# Fitting a nanobody to a helix and loop of a DUF5405 protein

The site on this DUF5405 domain-containing protein from Bacillales poses a problem of mixed chemistry. A helical face rich in serine, threonine and lysine lies beside hydrophobic side chains and a partly acidic loop. A binder has to cover the nonpolar surface without stranding the polar groups around it. All structures and binding outcomes here are computed, not measured, and may be mistaken.

Target sequence: MNNTILKSNKNTYFVKYPINAHCEAEEILGYPITQLNDKNAGMFTFRTLMYVGLKYAGKVVPMEQAGDIMQEVIADKGMEYFTNEISKAISKSLTQQNNNTYKHNNGKKR

Starting nanobody: QVQLQESGGGLVQAGGSLRLSCAASGSISNYANMGWYRQAPGKQREFVAISRIVGTLYAGSVKGRFTISRDNAKNTVYLQMNSLEPEDTAVYYCNVNDGDDDYWGQGTQVTVSA

Co-folded model of the target and the binder:
């Protein structure tokens, strides 16, 4: 699973959402990421997603610092950019699970 | 590989409605981001609406008039366009993003006459 890149003017951050990130986010939020919608996708939700996404991409920070990084990205690139990139990262993790039986054009011979 | 086919465009008078459809061939995740963009002559392609796992988003110029929906069993996304204005005239493109790749349709023309 490839990391998703989040950029600010000064920094590049990486997020990914393997199964353990989904589990941890669900524990914090009280509902699965797959149940996100317009009514529950507030700042607490996105900070949680930022926190677990950073953690499982190798950057373990306190929740407050995840919020500061989120604010940095939003201030520089906008809320639409931030939420789109988070959405792509989550979609990738769920799509990758469906694609783990990667189809190979195995008509090739040796 | 995913191929996208838009339909439902056409000519309509201002105040009218159209419903666009985009059928995806091949297998796509129920969690893929599916949306609509549009391009008017001489302008850059602009965002219209997107259905995402983290919530649906609309461009400010269409919010309240357009509604995106999807039917995962049919791998199809829809754009219901109400209260159409001449400024909505554009080629409308379907987009699917599964986190790794962007797929684009060939577009469907929407023309709104005064």
């Amino acid at each position: 699973m490839n990391n998703t890149i989040l950029k600010s003017n000064k920094n590049t951050y990486f997020v990914k959402y393997p199964i353990n990130a989904h589990c941890e986010a669900e524990e914090i939020l009280g509902y699965p990421i797959t149940q996100l919608n317009d009514k529950n996708a507030g700042m607490f939700t996105f900070r949680t997603l930022m926190y677990v996404g950073l953690k499982y991409a190798g950057k373990v920070v306190p929740m407050e610092q995840a919020g500061d990084i989120m604010q940095e990205v939003i201030a520089d690139k906008g809320m639409e950019y931030f939420t789109n990139e988070i959405s792509k990262a989550i979609s990738k993790s769920l799509t990758q699970q469906n694609n783990n039986t990667y189809k190979h054009n195995n008509g090739k011979k040796r | 590989q995913v191929q996208l086919q838009e339909s439902g465009g056409g000519l309509v008078q201002a105040g009218g409605s159209l419903r666009l459809s985009c059928a995806a061939s091949g297998s796509i995740s129920n969690y893929a981001n599916m949306g609509w963009y549009r391009q008017a002559p001489g302008k850059q392609r602009e965002f219209v609406a997107i259905s995402r796992i983290v919530g649906t988003l609309y461009a400010g110029s269409v919010k309240g008039r357009f509604t995106i929906s999807r039917d995962n069993a049919k791998n199809t996304v829809y754009l219901q366009m109400n209260s159409l204005e001449p400024e909505d005239t554009a080629v409308y493109y379907c987009n699917v993003n599964d986190g790794d790749d962007d797929y684009w349709g060939q577009g469907t023309q929407v023309t709104v006459s005064a």

Numbering runs sequentially along each chain, not by an antibody scheme. Each variant is built on and compared with the working design, the best so far.

## L57D/D98E

With L57D/D98E, predicted binding decreases. In the starting design, L57 in CDR2 rests against target E80, and D98 in CDR3 hydrogen-bonds through its backbone to target T95. The variant cannot be placed reliably. An aspartate beside E80 could be repelled, but either change may be responsible.

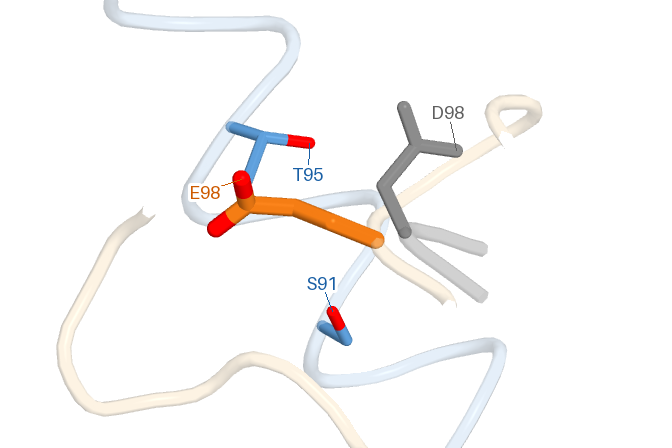
D98E near target S91 and T95, with the old side chain gray, the new one orange and target residues blue. Each close-up shows one of several predicted models, with close polar atoms joined by dashes; the text follows the consensus of the predictions, so the two can differ.

## S29F/D100Q

S29F/D100Q is modelled as an improvement and becomes the working design. Position 29 in CDR1 loses its contact with target T95. In CDR3, D100 has a salt bridge to target K92 and a hydrogen bond to Q96, whereas glutamine only grazes them. Binder N33 gains a hydrogen bond to target S91, but the contacts do not clearly explain the result.

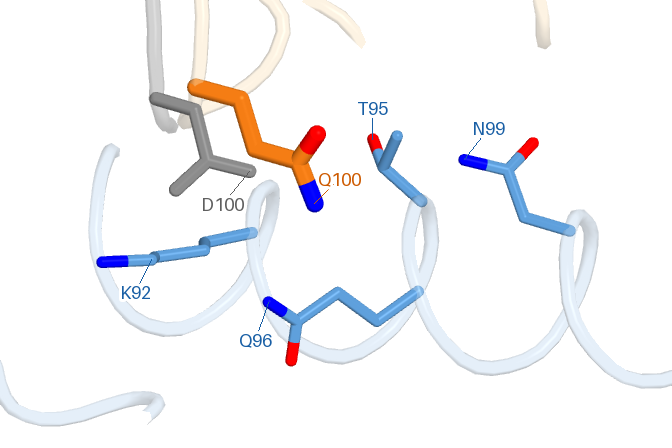
D100Q with target K92, T95, Q96 and N99.

## F29S/R52T/V54I

The predicted binding outlook for F29S/R52T/V54I is positive, and all three changes carry forward. The pose shifts, with the restored S29 just reaching target T95. In CDR2, T52 gives up arginine's hydrogen bonds to target T83 and N84 but stays against S87. I54 keeps valine's contacts with target F46, T83 and S87 and adds L36, L49 and I86. Fuller hydrophobic packing is a plausible source of the gain.

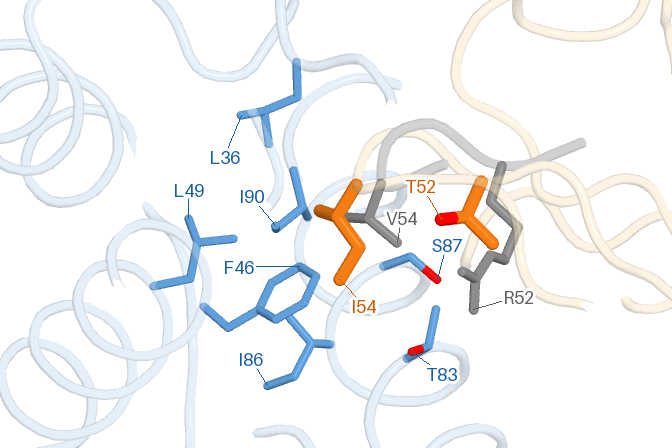
V54I and R52T among target L36, F46, L49, T83, I86, S87 and I90.

## A32R

A32R is predicted to be strongly unfavorable for binding. Alanine at this CDR1 position brushes target S91, while arginine finds no lasting partner. Binder T52 gains a hydrogen bond to target S87, but N33 loses its own, and the D98 backbone loses one to target S91. The harm may therefore be indirect.

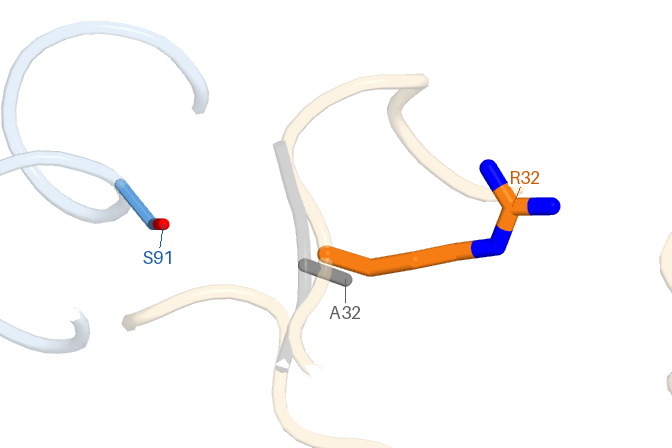
A32R beside target S91.

## I50M/G55V/L57I

Given I50M/G55V/L57I, the variant is expected to surpass the working design, and it takes over. All three lie in CDR2. M50, like isoleucine, only skims target N84. V55 lies against target D38 and F46, where glycine offered little, and I57 trades target M79 for T83 and N84 while keeping E80. The branched side chains probably fill this surface better, though neither is tested alone.

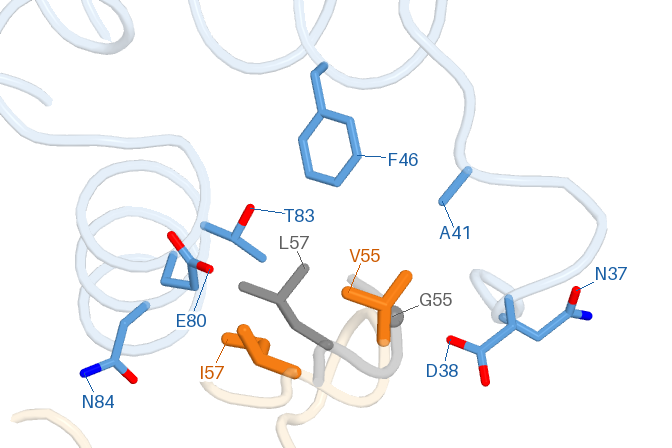
L57I and G55V with target N37, D38, A41, F46, E80, T83 and N84.

## T52L/V55G/D102E

With T52L/V55G/D102E, the binder underperforms the working design in the prediction. L52 touches target T83, N84 and S87 but cannot make threonine's hydrogen bond to S87. G55 abandons target D38 and F46, and position 102 in CDR3 has no steady contact either way. Binder I54 and I57 also lose contacts, suggesting a looser CDR2.

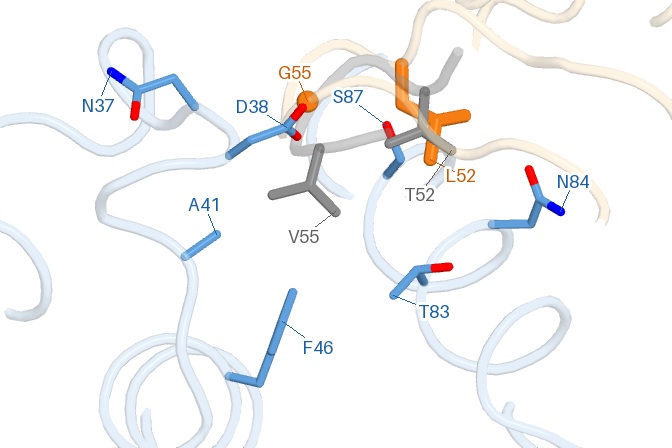
T52L and V55G with target N37, D38, A41, F46, T83, N84 and S87.

## N33D/Y58L/A59V

N33D/Y58L/A59V brings a large decrease in computed binding. N33 in CDR1 hydrogen-bonds to target S91, whereas aspartate bonds to S87, and binder T52 loses its bond there. Positions 58 and 59 in CDR2 remain marginal to target E80. A charge among these serines may be costly to desolvate.

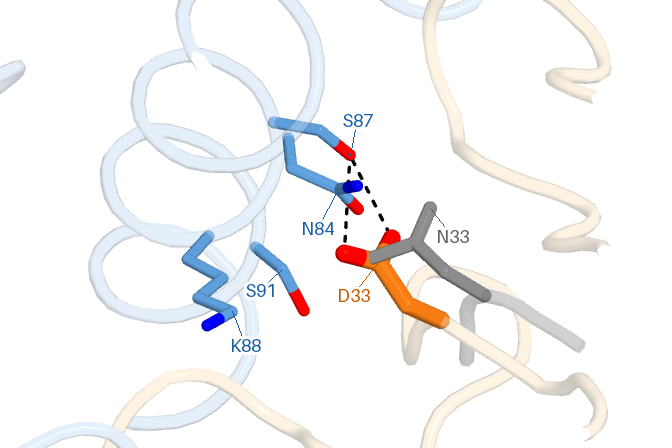
N33D with target N84, S87, K88 and S91.

## N97E/Q100N

N97E/Q100N is modelled as a severe regression. In the working design these CDR3 residues lean on target K88 and K92, respectively. Glutamate might seem a natural partner for lysine, but the variant has no dependable pose, so contacts cannot explain the loss.

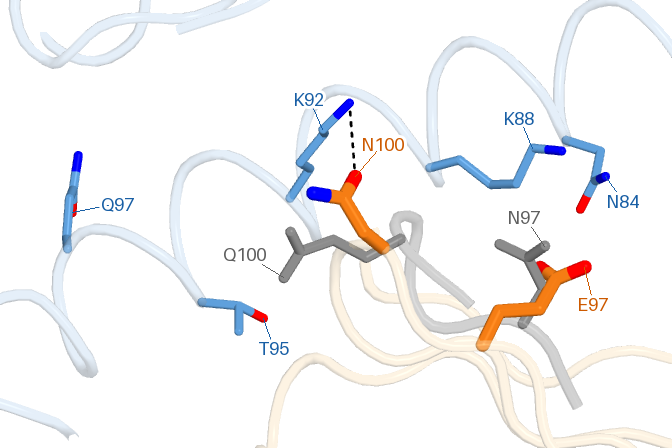
Q100N and N97E with target N84, K88, K92, T95 and Q97.

## D98S

The predicted outlook for D98S is negative. Serine keeps the main-chain hydrogen bond with target K92 and adds a backbone bond to S91, but loses aspartate's packing and backbone bond with T95. Binder S29 and N33 also lose hydrogen bonds. Aspartate may help hold both loops against the helix.

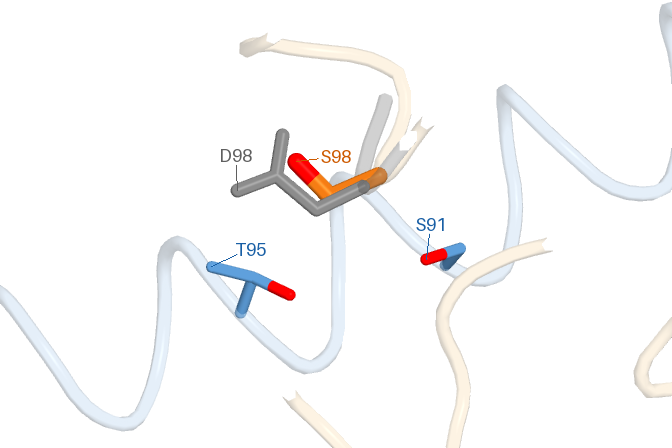
D98S near target S91 and T95.

## T56S/I57Q/A59Y

T56S/I57Q/A59Y is computed to be highly unfavorable. S56 preserves the backbone hydrogen bond to target D38, and Y59 stays peripheral to E80. Q57 hydrogen-bonds to target T83 but gives up isoleucine's contacts with E80 and N84, while binder S29 leaves target T95. The new bond may be a poor exchange for that packing.

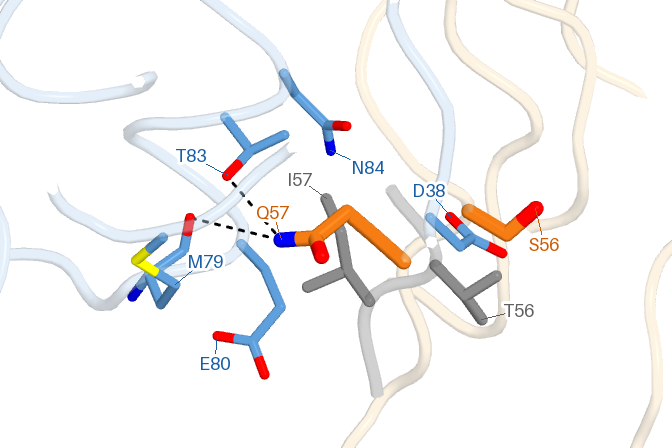
I57Q and T56S with target D38, M79, E80, T83 and N84.

## A32R

Given A32R, the variant is expected to bind better than the working design, and arginine is kept. Neither residue holds a steady target contact. Elsewhere, binder Q100 gains a hydrogen bond to target Q96, and I53 moves from target S87 to S91. The same change was strongly unfavorable before I50M/G55V/L57I, so its effect appears to be indirect and to depend on the rest of the binder.

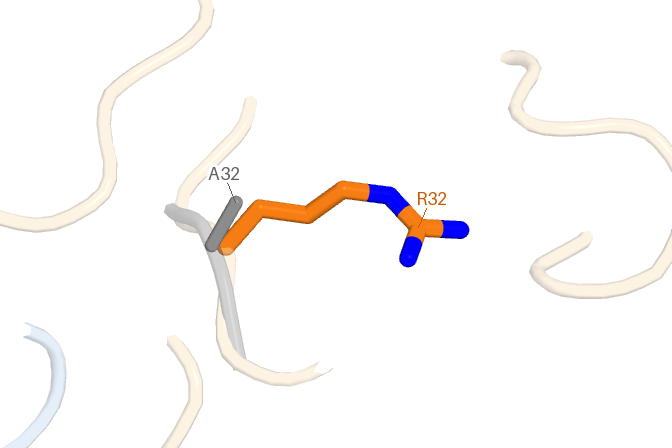
A32R, with no target residue close enough to draw.

## S29N/N33D/Y58L

With S29N/N33D/Y58L, the modelled binder falls far below the working design. The changes replace S29 and N33, which hydrogen-bond to target T95 and S91, and the peripheral Y58. No reliable complex emerges. N33D and Y58L have now fared badly together twice, so their effects remain entangled.

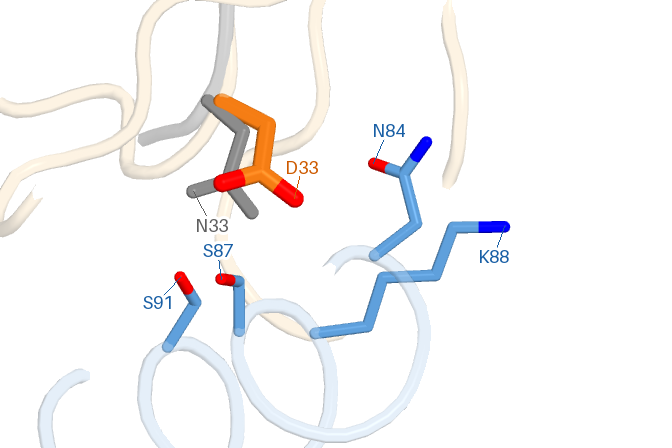
N33D with target N84, S87, K88 and S91, the variant laid onto the earlier design's pose.

## N97H

N97H lowers predicted binding. Histidine lies against target K88 just as asparagine does, and binder I54 even gains contact with target I86. The contacts do not account for the decline.

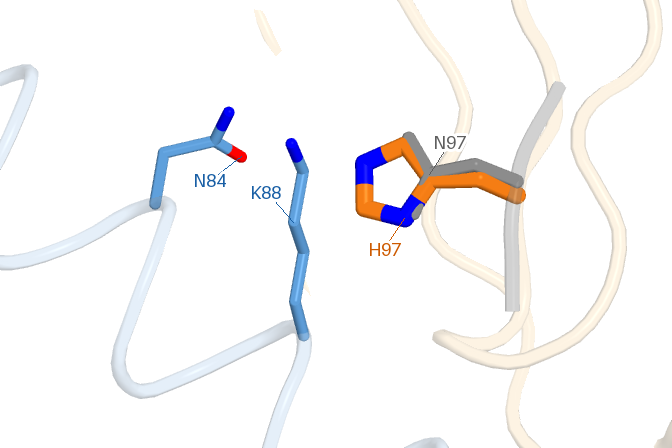
N97H beside target N84 and K88.

## Y31R/N33R/G99Y

Y31R/N33R/G99Y is predicted to be a major regression, and its placement is uncertain. In the working design, Y31 in CDR1 covers target L94 and N98, N33 bonds to target S91, and G99 in CDR3 skirts target K88 and K92. Arginines may be repelled by those lysines, and tyrosine may crowd them.

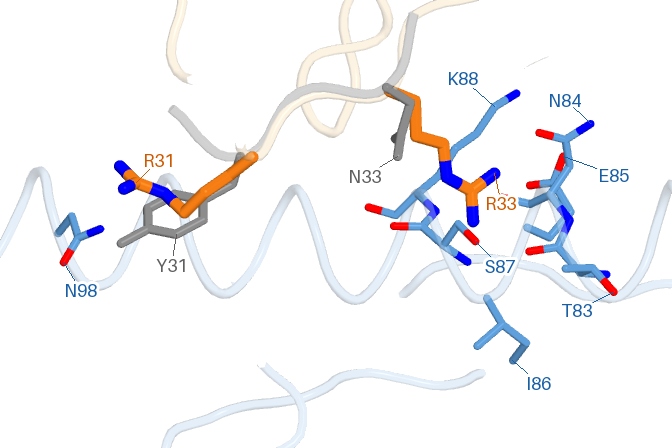
Y31R and N33R with target T83 through K88 and N98, the variant laid onto the earlier design's pose.

## Y31F/N33R/V55Y

The computed outlook for Y31F/N33R/V55Y is strongly negative, again without a trustworthy pose. Phenylalanine retains the ring that meets target L94, but tyrosine may be too large for valine's place against target D38 and F46. N33R, shared with the previous variant, is a suspect but is never isolated.

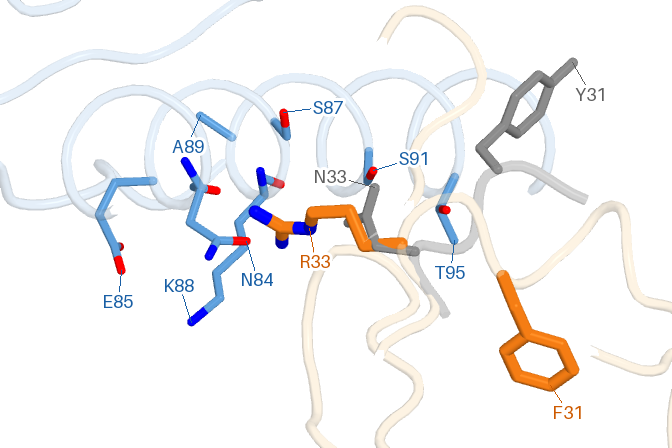
Y31F and N33R with target N84, E85, S87, K88, A89, S91 and T95, the variant laid onto the earlier design's pose.

## I57L/G99D

I57L/G99D is predicted to be very unfavorable. Leucine contacts target M79 and E80, giving up T83 and N84, while D99 settles against target K92 without a salt bridge. The pose shifts, and binder S29 and Y31 lose target T95 and N98, respectively. Either change could be moving CDR1 off that end of the helix.

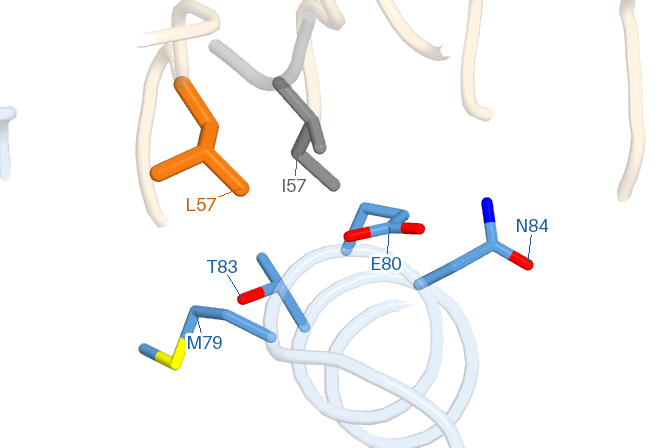
I57L with target M79, E80, T83 and N84.

## S29A/N33D/Q100Y

Given S29A/N33D/Q100Y, binding is expected to fall far short of the working design. The nanobody adopts a different pose, losing these positions' hydrogen bonds to target T95, S91 and Q96. D33 instead bonds to target Y51 and forms a salt bridge with K55, close to the like charge of E24, while Y100 meets target F44 and R47. The new contacts apparently do not compensate.

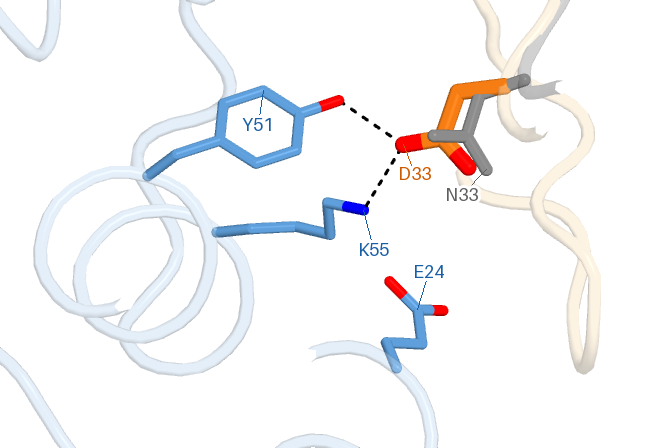
N33D with target E24, Y51 and K55, the old binder laid onto the new pose.

## V55G/N97Q/Q100D

With V55G/N97Q/Q100D, the binder greatly underperforms the working design in the model and has no well-defined pose. The changes remove the valine against target D38 and F46, lengthen the residue beside K88 and replace the partner of Q96. Restoring the aspartate that once paired with target K92 does not rescue this combination.

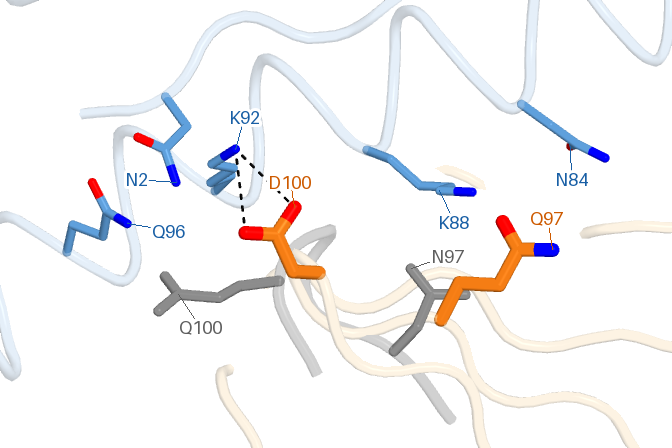
Q100D and N97Q with target N2, N84, K88, K92 and Q96.

## What this target wants

The best design carries A32R/I50M/R52T/V54I/G55V/L57I/D100Q. It is predicted to bind far better than the start, with a confidently modelled interface.

Final sequence: QVQLQESGGGLVQAGGSLRLSCAASGSISNYRNMGWYRQAPGKQREFVAMSTIIVTIYAGSVKGRFTISRDNAKNTVYLQMNSLEPEDTAVYYCNVNDGQDDYWGQGTQVTVSA

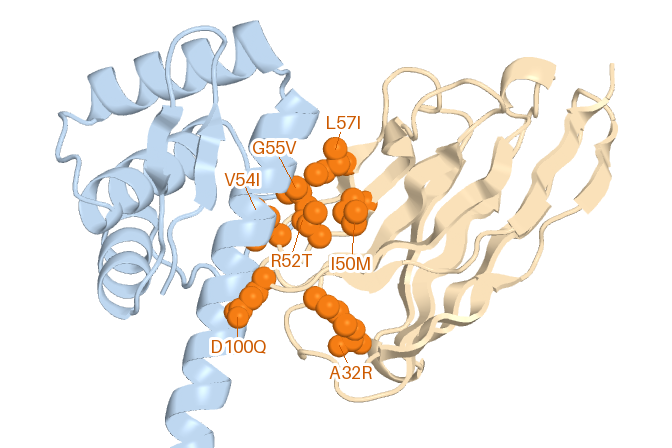
The final complex, with the target pale blue, the binder pale orange and side chains that differ from the start as orange spheres.

The predictions favor branched aliphatic side chains in CDR2: I53 and I54 over the target's L36, F46 and I90 patch, V55 against target D38 and F46, and I57 across target E80, T83 and N84. Binder T56 hydrogen-bonds to target D38, and framework F47 and G60 meet target E80.

Along the helix, they mostly favor neutral polar groups, with binder T52, N33, S29 and Q100 bonding to target S87, S91, T95 and Q96, respectively. Binder Y31 supplies a ring against target L94. Single changes support keeping N97 and D98 in CDR3, while R32 helps only in the later background.

The predictions argue against charge at binder position 33, glycine at 55, polar residues at 57, and acids added to CDR3 simply because target lysines are near. These cautions all come from combined changes, so each is less certain as a rule for its own position.